Substitutions in a nanobody designed against GspF

The target was the bacterial general secretion pathway protein GspF, or possibly a single domain of it. The site was a largely nonpolar patch formed by two helical segments and their adjoining loops.

Target sequence: MSLRRARSVDEYVEWVRQAVFEVDDLRDCLEYESEDLATFPAFLDPLEAGIKAIYTAMKDGSYAFGREDLPFMDLAGKYAEEIPFHTLLKQINETHRRGIDVGGDDA

Starting nanobody (VHH) sequence: EVQLVESGGGVVQPGGSLRLSCVASRIDIGNDMMAWYRQTPGNQRDWLATIIGPSAIIYADSVKGRFTVSRDNAKNTVYLQMNSLRPEDTALYYCRDESSGYWGQGTLVTVSS

Backbone model:
Amino acid sequence: MSLRRARSVDEYVEWVRQAVFEVDDLRDCLEYESEDLATFPAFLDPLEAGIKAIYTAMKDGSYAFGREDLPFMDLAGKYAEEIPFHTLLKQINETHRRGIDVGGDDA
Amino acid sequence: EVQLVESGGGVVQPGGSLRLSCVASRIDIGNDMMAWYRQTPGNQRDWLATIIGPSAIIYADSVKGRFTVSRDNAKNTVYLQMNSLRPEDTALYYCRDESSGYWGQGTLVTVSS
Repeated sequence: MSLRRARSVDEYVEWVRQAVFEVDDLRDCLEYESEDLATFPAFLDPLEAGIKAIYTAMKDGSYAFGREDLPFMDLAGKYAEEIPFHTLLKQINETHRRGIDVGGDDA
Repeated sequence: EVQLVESGGGVVQPGGSLRLSCVASRIDIGNDMMAWYRQTPGNQRDWLATIIGPSAIIYADSVKGRFTVSRDNAKNTVYLQMNSLRPEDTALYYCRDESSGYWGQGTLVTVSS
């Protein structure tokens, strides 16, 4: 398995938009399985907020690439088996840390 | 058994600040995922912020930029610094140790002139 980076800004924004969809879908699935909405997994609220913060920053122009992991990556790693889209999150994080893949060799 | 005790609540004017404390006993919370919530009557508890590890903290949009979470491992304590308080921040504030599932009993914050 190899992690890839987004090849354009448009693809990167689309990956983040997809992650927003996936975390909303995960919440819906957990609501279906639970008789009591107050018993959601502890990771869900911070994961959702962290993903949506990136998308919001992209939409309002305040997003910046960085050299550190996105805040939710420790969470995504710790709960990877409960997060069906964790590979998407890893690829978003790789793009965040290393920028857009413009097709050149990574030396 | 784990005990979490919140304190620091009180009455404050809009625009004011408060610092809440959550002191843990019978568990070392230094590496635990800890969270702050608040609740108004008749509503579900609202998640505010989570400290995931030593340096990873995520905030709800409603409080981002105004609230800050920190921890002091020497005192086995998590803090919620609340600035620029608004009337809608009036609530009972709880901490939770997400590893154990224990809740504190809450501390009341009232933002009113």

All structures were predicted, and every outcome reflects a computed assessment of the interface rather than a measurement. Residues are numbered sequentially along each chain, not by an antibody scheme.

In the starting model, binder Ile58 (CDR2) lay against target Pro46, Ala49, Gly50, Pro71 and Phe72. Also in CDR2, Thr50 met target Pro46 and Ile52 met target Leu75. Framework Trp47 covered target Asp45, Pro46 and Ala49, Met33 (CDR1) spanned target Ala42 and Leu75, and Glu98 (CDR3) rested on target Ala42. Each trial modified the best binder so far, called the parent sequence, and was compared with it. Substitutions were carried forward only where stated.

In trial 1, p.Met33Leu + p.Ile52Leu gave much lower predicted affinity. Both original side chains had touched target Leu75, and the variant could not be placed reliably. The replacements remained hydrophobic, suggesting a problem of shape, though neither could be singled out.

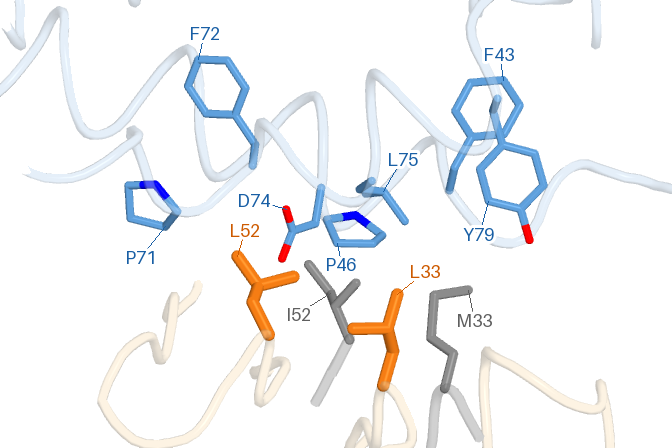
Binder p.Met33Leu + p.Ile52Leu near target Phe43, Leu75 and Tyr79, with old side chains in gray, new ones in orange and target residues in blue. These views use one predicted model apiece and draw its polar contacts as dashes; the text counts only contacts that most of the models share.

In trial 2, p.Ser55Arg was expected to reduce affinity sharply. Binder Ser55 in CDR2 had made no consistent contact, and the arginine variant had no dependable binding mode, so the contacts did not explain the loss.

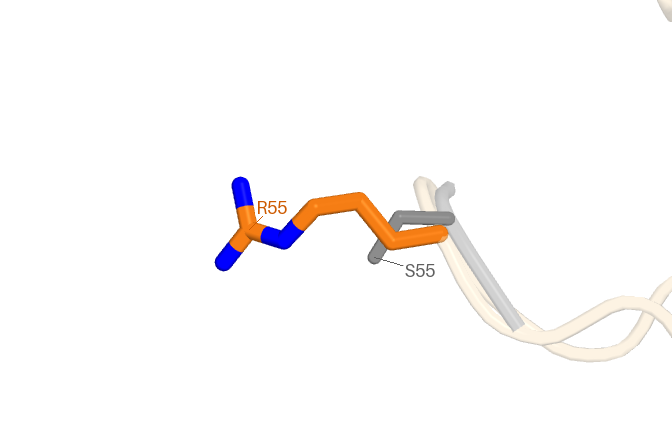
Binder p.Ser55Arg overlaid on the parent's pose, with no target residue close enough to be drawn.

Trial 3, p.Ile52Leu + p.Tyr59Ser + p.Glu98Gly, underperformed in silico. The original residues had met target Leu75, Ala49 (only marginally) and Ala42, respectively, and no convincing complex emerged without them. Serine and glycine offer less packing surface, and glycine may also have loosened CDR3.

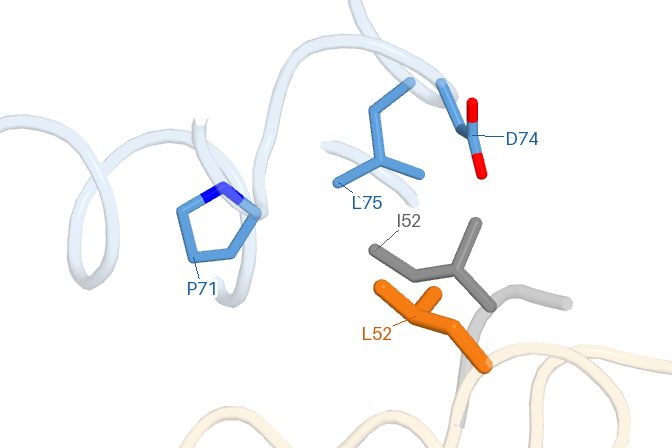
Binder p.Ile52Leu beside target Pro71, Asp74 and Leu75.

In trial 4, p.Ile52Leu + p.Ser55Arg + p.Ile58Phe gave much higher predicted affinity and became the parent sequence. Binder Leu52 reached target Asp74 and Lys78 as well as Leu75. Binder Arg55 formed a salt bridge with target Glu68 and a hydrogen bond to the Asp69 backbone. Binder Phe58 exchanged target Ala49 for Leu75 while keeping Pro46, Gly50, Pro71 and Phe72, a nonpolar surface suited to a flat ring. The first two substitutions had appeared in unfavorable variants, so the ring may have anchored a pose in which they could contribute, although this trial did not isolate it.

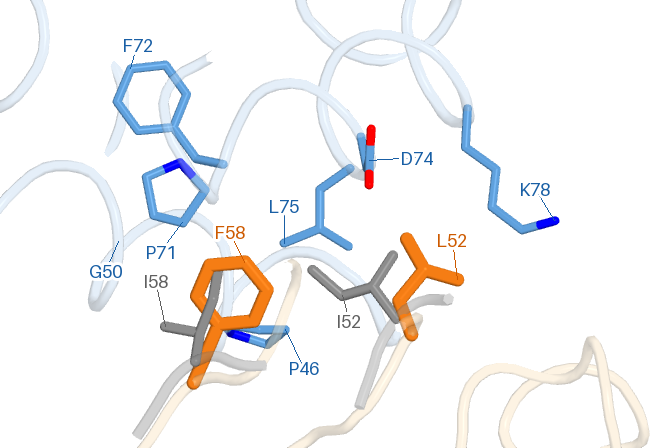
Binder p.Ile52Leu + p.Ile58Phe among target Pro46, Gly50, Phe72, Leu75 and Lys78.

For trial 5, p.Thr50Leu + p.Arg55Ser + p.Phe58Tyr, the predicted effect was strongly negative. No trustworthy pose was obtained. Serine could not preserve the salt bridge to target Glu68, leucine may have crowded target Pro46, and tyrosine may have brought a hydroxyl into nonpolar surroundings.

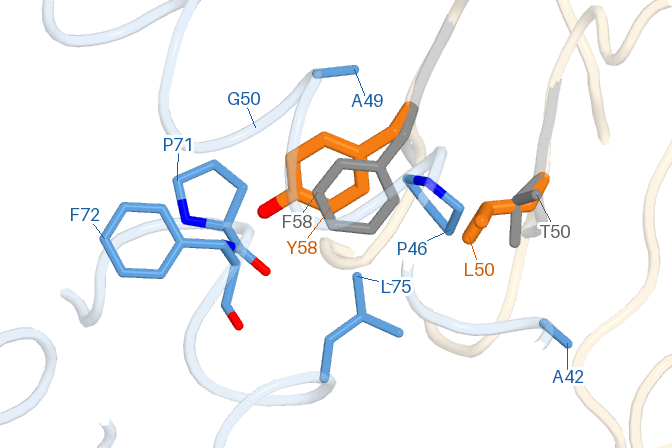
Binder p.Thr50Leu + p.Phe58Tyr overlaid on the parent's pose, near target Pro46, Gly50 and Phe72.

Trial 6, p.Met33Phe + p.Arg55His, was expected to yield a far weaker binder. In the parent sequence, Met33 had touched target Ala42 and Tyr79, and Arg55 had paired with target Glu68. The variant's placement was uncertain, perhaps because a rigid ring fitted poorly where flexible methionine had been.

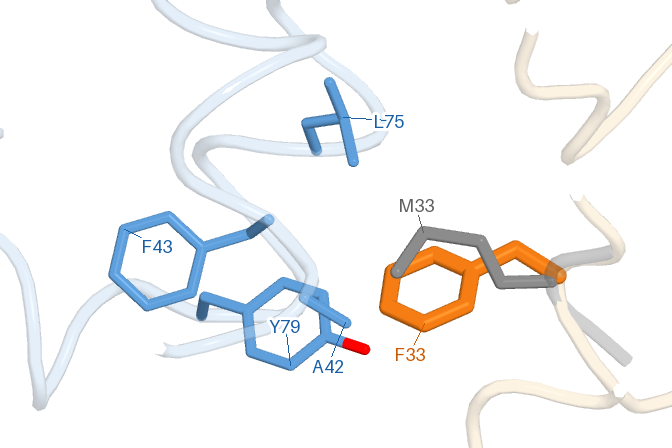
Binder p.Met33Phe overlaid on the parent's pose, near target Ala42, Phe43, Leu75 and Tyr79.

In trial 7, p.Thr50His + p.Leu52Glu + p.Ala56Tyr underperformed severely in silico and left the pose unresolved. Binder Leu52 and Ala56 had both adjoined target Asp74, which could repel a glutamate. The larger histidine and tyrosine may also have lacked room beside target Pro46 and Asp74.

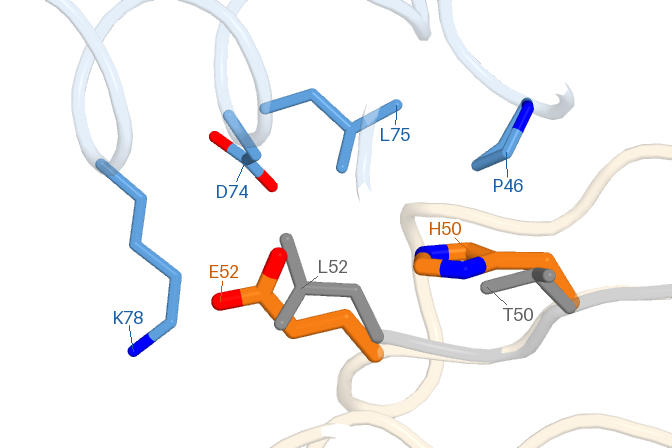
Binder p.Thr50His + p.Leu52Glu overlaid on the parent's pose, near target Pro46, Asp74, Leu75 and Lys78.

In trial 8, p.Ala56His + p.Glu98Ala lowered predicted affinity greatly. The original residues had rested on target Asp74 and Ala42, but the nanobody now adopted a different pose. Binder His56 hydrogen-bonded to target Asp10 and Glu14 and lay against Val13, while binder Ala98 grazed target Gly61 and Tyr63. The move probably reflected a poorer fit at the original site.

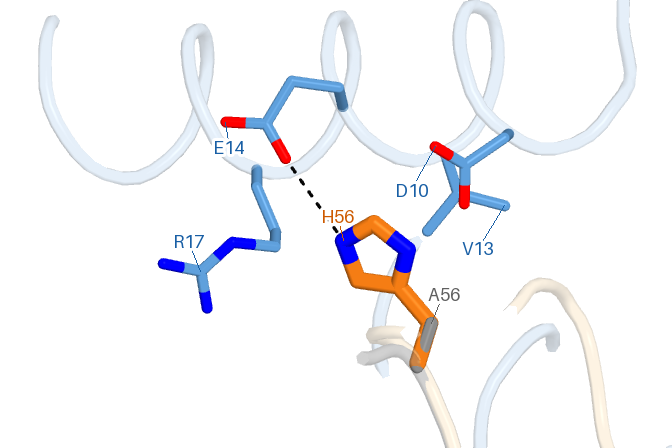
Binder p.Ala56His near target Asp10, Val13, Glu14 and Arg17, with the parent overlaid on the variant's pose.

Trial 9, p.Ala56Gly + p.Glu98Gln, had a large negative predicted effect. Glycine removed the methyl group beside target Asp74, and glutamine removed the charge from the side chain beside target Ala42. Without a reliable complex, it was unclear why such modest changes cost so much.

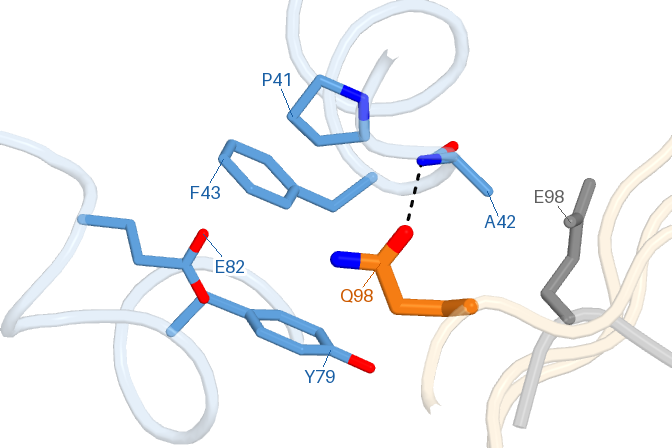
Binder p.Glu98Gln near target Pro41, Ala42, Tyr79 and Glu82.

In trial 10, p.Phe58Leu was expected to reduce affinity substantially. The ring had bridged target Pro46 and Gly50 on one side and Pro71, Phe72 and Leu75 on the other, and its replacement alone abolished a well-defined pose. Hydrophobicity was apparently insufficient here without the breadth of the ring.

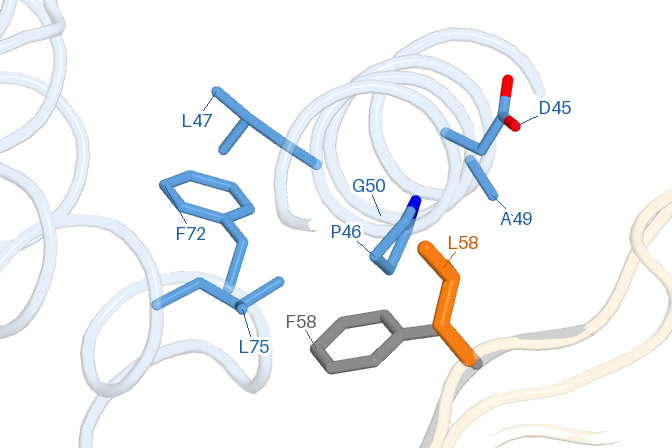
Binder p.Phe58Leu overlaid on the parent's pose, near target Pro46, Gly50, Phe72 and Leu75.

In trial 11, p.Ala56Ser was expected to enhance affinity and was carried forward. Alanine had simply rested against target Asp74, whereas serine hydrogen-bonded to that residue and to the backbone of target Pro71. A hydroxyl seemed to suit this polar edge because it found partners while adding little bulk.

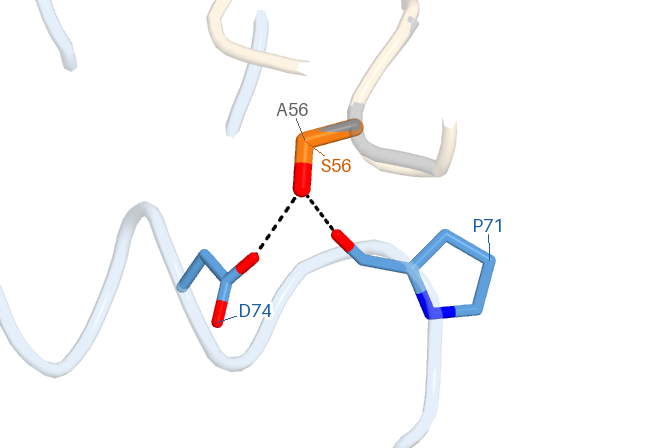
Binder p.Ala56Ser beside target Pro71 and Asp74.

Trial 12, p.Leu52Phe + p.Ser56Arg + p.Tyr59Gln, underperformed by a wide margin in silico, with no credible pose. Arginine was unlikely to reproduce serine's short-range bonds to target Pro71 and Asp74, and phenylalanine may have overfilled the space beside target Leu75. Binder Tyr59 had only brushed target Ala49.

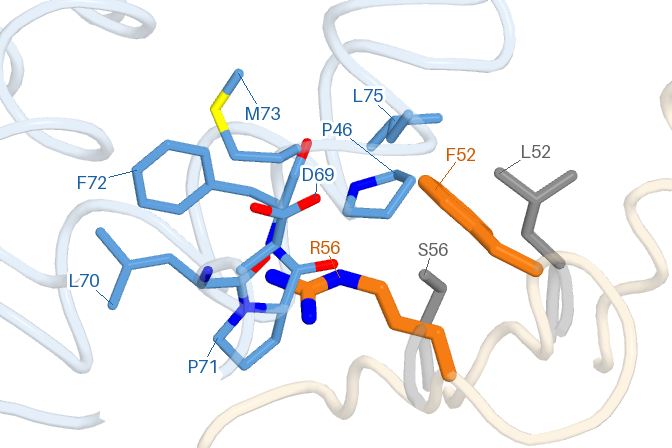
Binder p.Leu52Phe + p.Ser56Arg overlaid on the parent's pose, near target Asp69, Pro71, Phe72 and Leu75.

In trial 13, p.Arg55Asn + p.Ser56Asn gave lower predicted affinity. Binder Asn55 lost arginine's contacts with target Glu68 and Asp69 and scarcely reached Pro71. Binder Asn56 kept the bond to the target Pro71 backbone but touched Asp74 without hydrogen bonding. Either change could have accounted for the decline.

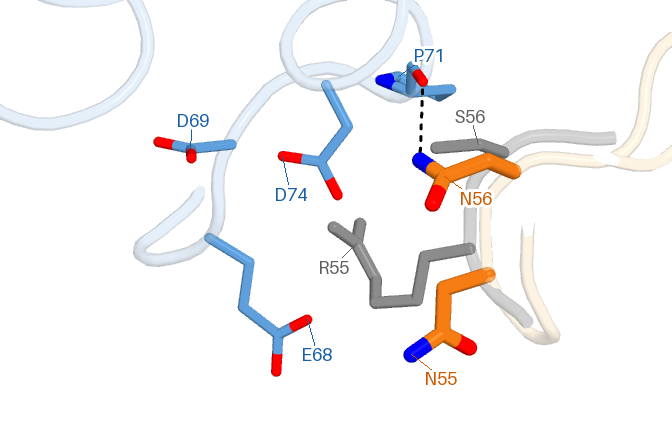
Binder p.Arg55Asn + p.Ser56Asn near target Glu68, Asp69, Pro71 and Asp74.

Trial 14, p.Met33Leu + p.Ser99Asp, outperformed the parent sequence in silico and replaced it. Binder Leu33 retained target Ala42 and Tyr79 and added Leu75. In CDR3, where Ser99 had lacked a steady partner, Asp99 formed a salt bridge with target Lys78. Fuller nonpolar packing and charge pairing were both plausible contributors, but they were not separated.

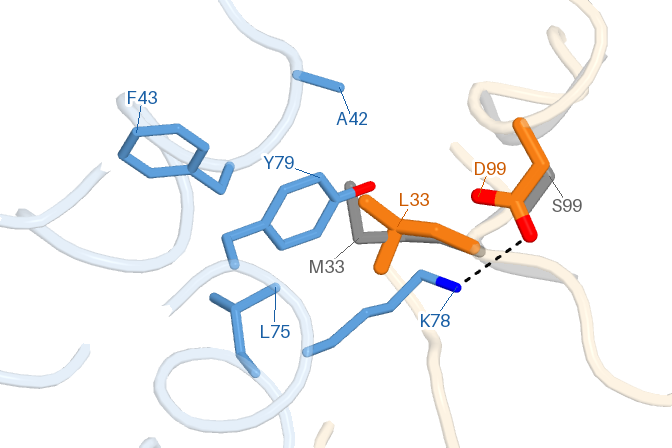
Binder p.Met33Leu + p.Ser99Asp near target Ala42, Leu75, Lys78 and Tyr79.

In trial 15, p.Leu52Phe + p.Phe58Trp + p.Asp99Asn was expected to produce a much weaker binder, and its orientation could not be established. Enlarging both side chains beside target Leu75 may have crowded the interface, while neutral asparagine could not sustain the salt bridge to target Lys78.

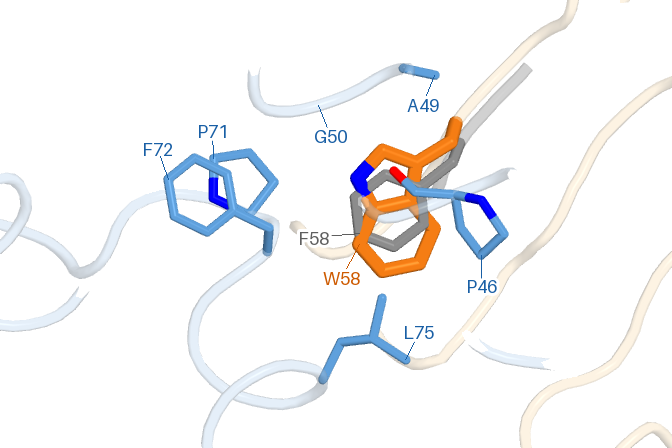
Binder p.Phe58Trp among target Pro46, Gly50, Pro71, Phe72 and Leu75.

In trial 16, p.Arg55His left predicted affinity essentially unchanged and was not adopted. The salt bridge to target Glu68 gave way to a glancing contact with Pro71. That bridge therefore seemed dispensable in this background, which pointed tentatively to p.Met33Phe as the main liability in trial 6.

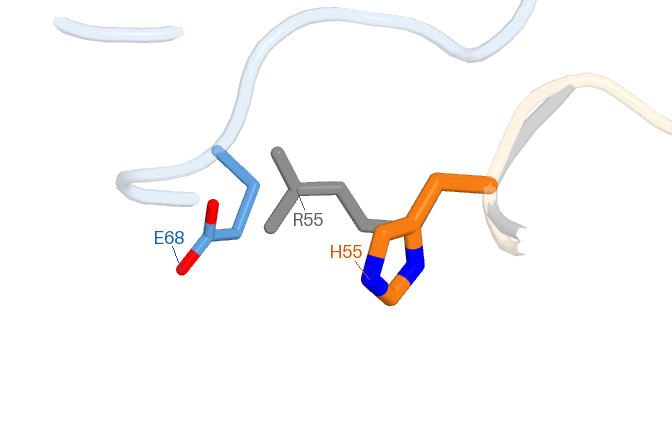
Binder p.Arg55His beside target Glu68.

For trial 17, p.Leu33Ile, the predicted effect was negative. Isoleucine kept target Tyr79 and gained Lys78 but lost Ala42 and Leu75. Binder Leu52 also parted from target Lys78, and binder Phe58 from target Leu75. Branching closer to the backbone appeared to disturb the packing of neighboring residues as well.

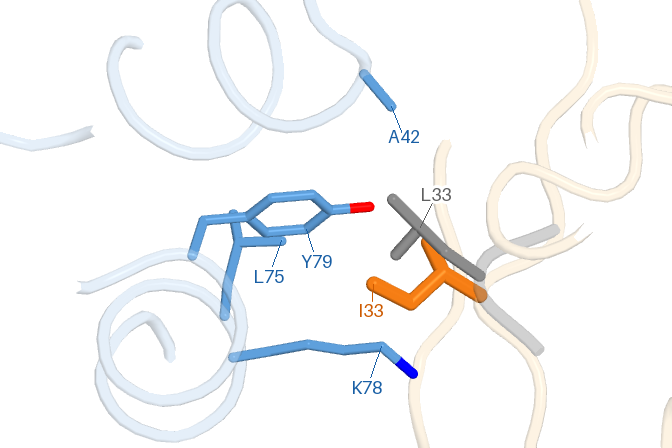
Binder p.Leu33Ile near target Ala42, Leu75, Lys78 and Tyr79.

In trial 18, p.Leu52Tyr + p.Glu98Arg gave far lower predicted affinity and no dependable complex. Tyrosine may have been too large for leucine's place against target Asp74, Leu75 and Lys78. Arginine reversed the charge beside target Ala42, although that nonpolar contact alone offered no reason for a charge preference.

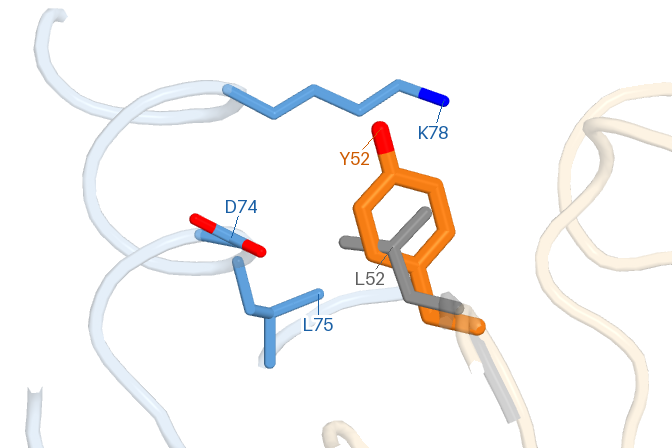
Binder p.Leu52Tyr beside target Asp74, Leu75 and Lys78.

In trial 19, p.Leu33Tyr was expected to reduce affinity greatly. Tyrosine touched target Leu75 and Lys78 and hydrogen-bonded to the Leu75 backbone, but gave up Ala42 and Tyr79. Binder Leu52 lost target Leu75 and Lys78, and binder Phe58 lost target Leu75. The new bond apparently did not compensate for the disrupted packing.

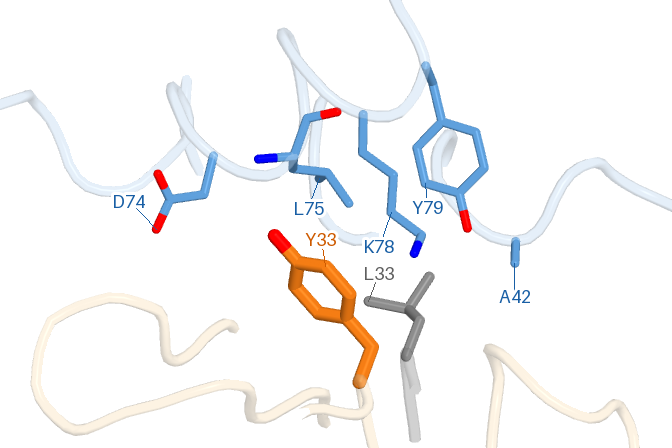
Binder p.Leu33Tyr near target Ala42, Leu75, Lys78 and Tyr79.

The best design overall came from trial 14 and carried p.Met33Leu + p.Ile52Leu + p.Ser55Arg + p.Ala56Ser + p.Ile58Phe + p.Ser99Asp. It far outperformed the starting nanobody in silico, and its interface was predicted with confidence.

Final nanobody sequence: EVQLVESGGGVVQPGGSLRLSCVASRIDIGNDLMAWYRQTPGNQRDWLATILGPRSIFYADSVKGRFTVSRDNAKNTVYLQMNSLRPEDTALYYCRDEDSGYWGQGTLVTVSS

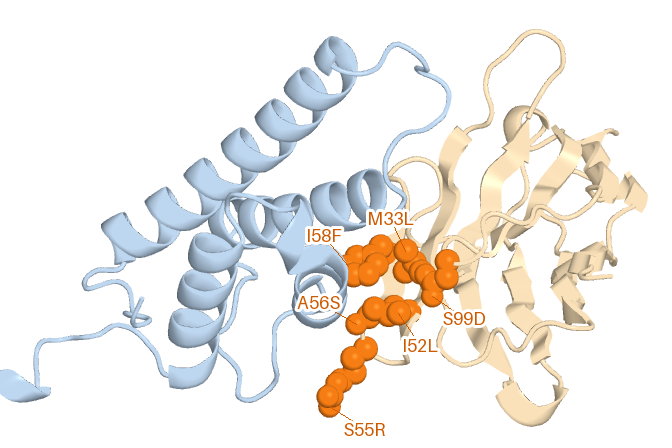
The whole final complex, with the target in pale blue, the binder in pale orange and side chains that differ from the start as orange spheres.

Taken together, the predictions favored a closely fitted nonpolar core around target Leu75, made of binder Phe58, Leu52 and Leu33. Phenylalanine suited the span between target Pro46 and Phe72, and leucine was preferred to isoleucine or tyrosine at binder position 33. These preferences depended on context, since the same two leucines were unfavorable together in the starting design. Binder Trp47, Thr50 and Glu98 completed the packing along target Ala42 to Ala49, although Trp47 was never varied and the others were never changed alone.

At the rim, the models favored a small hydrogen-bonding serine at binder position 56, facing the target Pro71 backbone, and, alongside Leu33, an aspartate at position 99 facing target Lys78. Binder position 55 ultimately accepted either arginine or histidine. The predictions argued against shrinking Phe58 to leucine or placing a ring or a beta-branched residue at position 33. Less certainly, because the evidence came from combined substitutions, they also disfavored aromatic or acidic residues at 52, larger rings at 58, bulky residues at 50 or 56, and replacement of Glu98.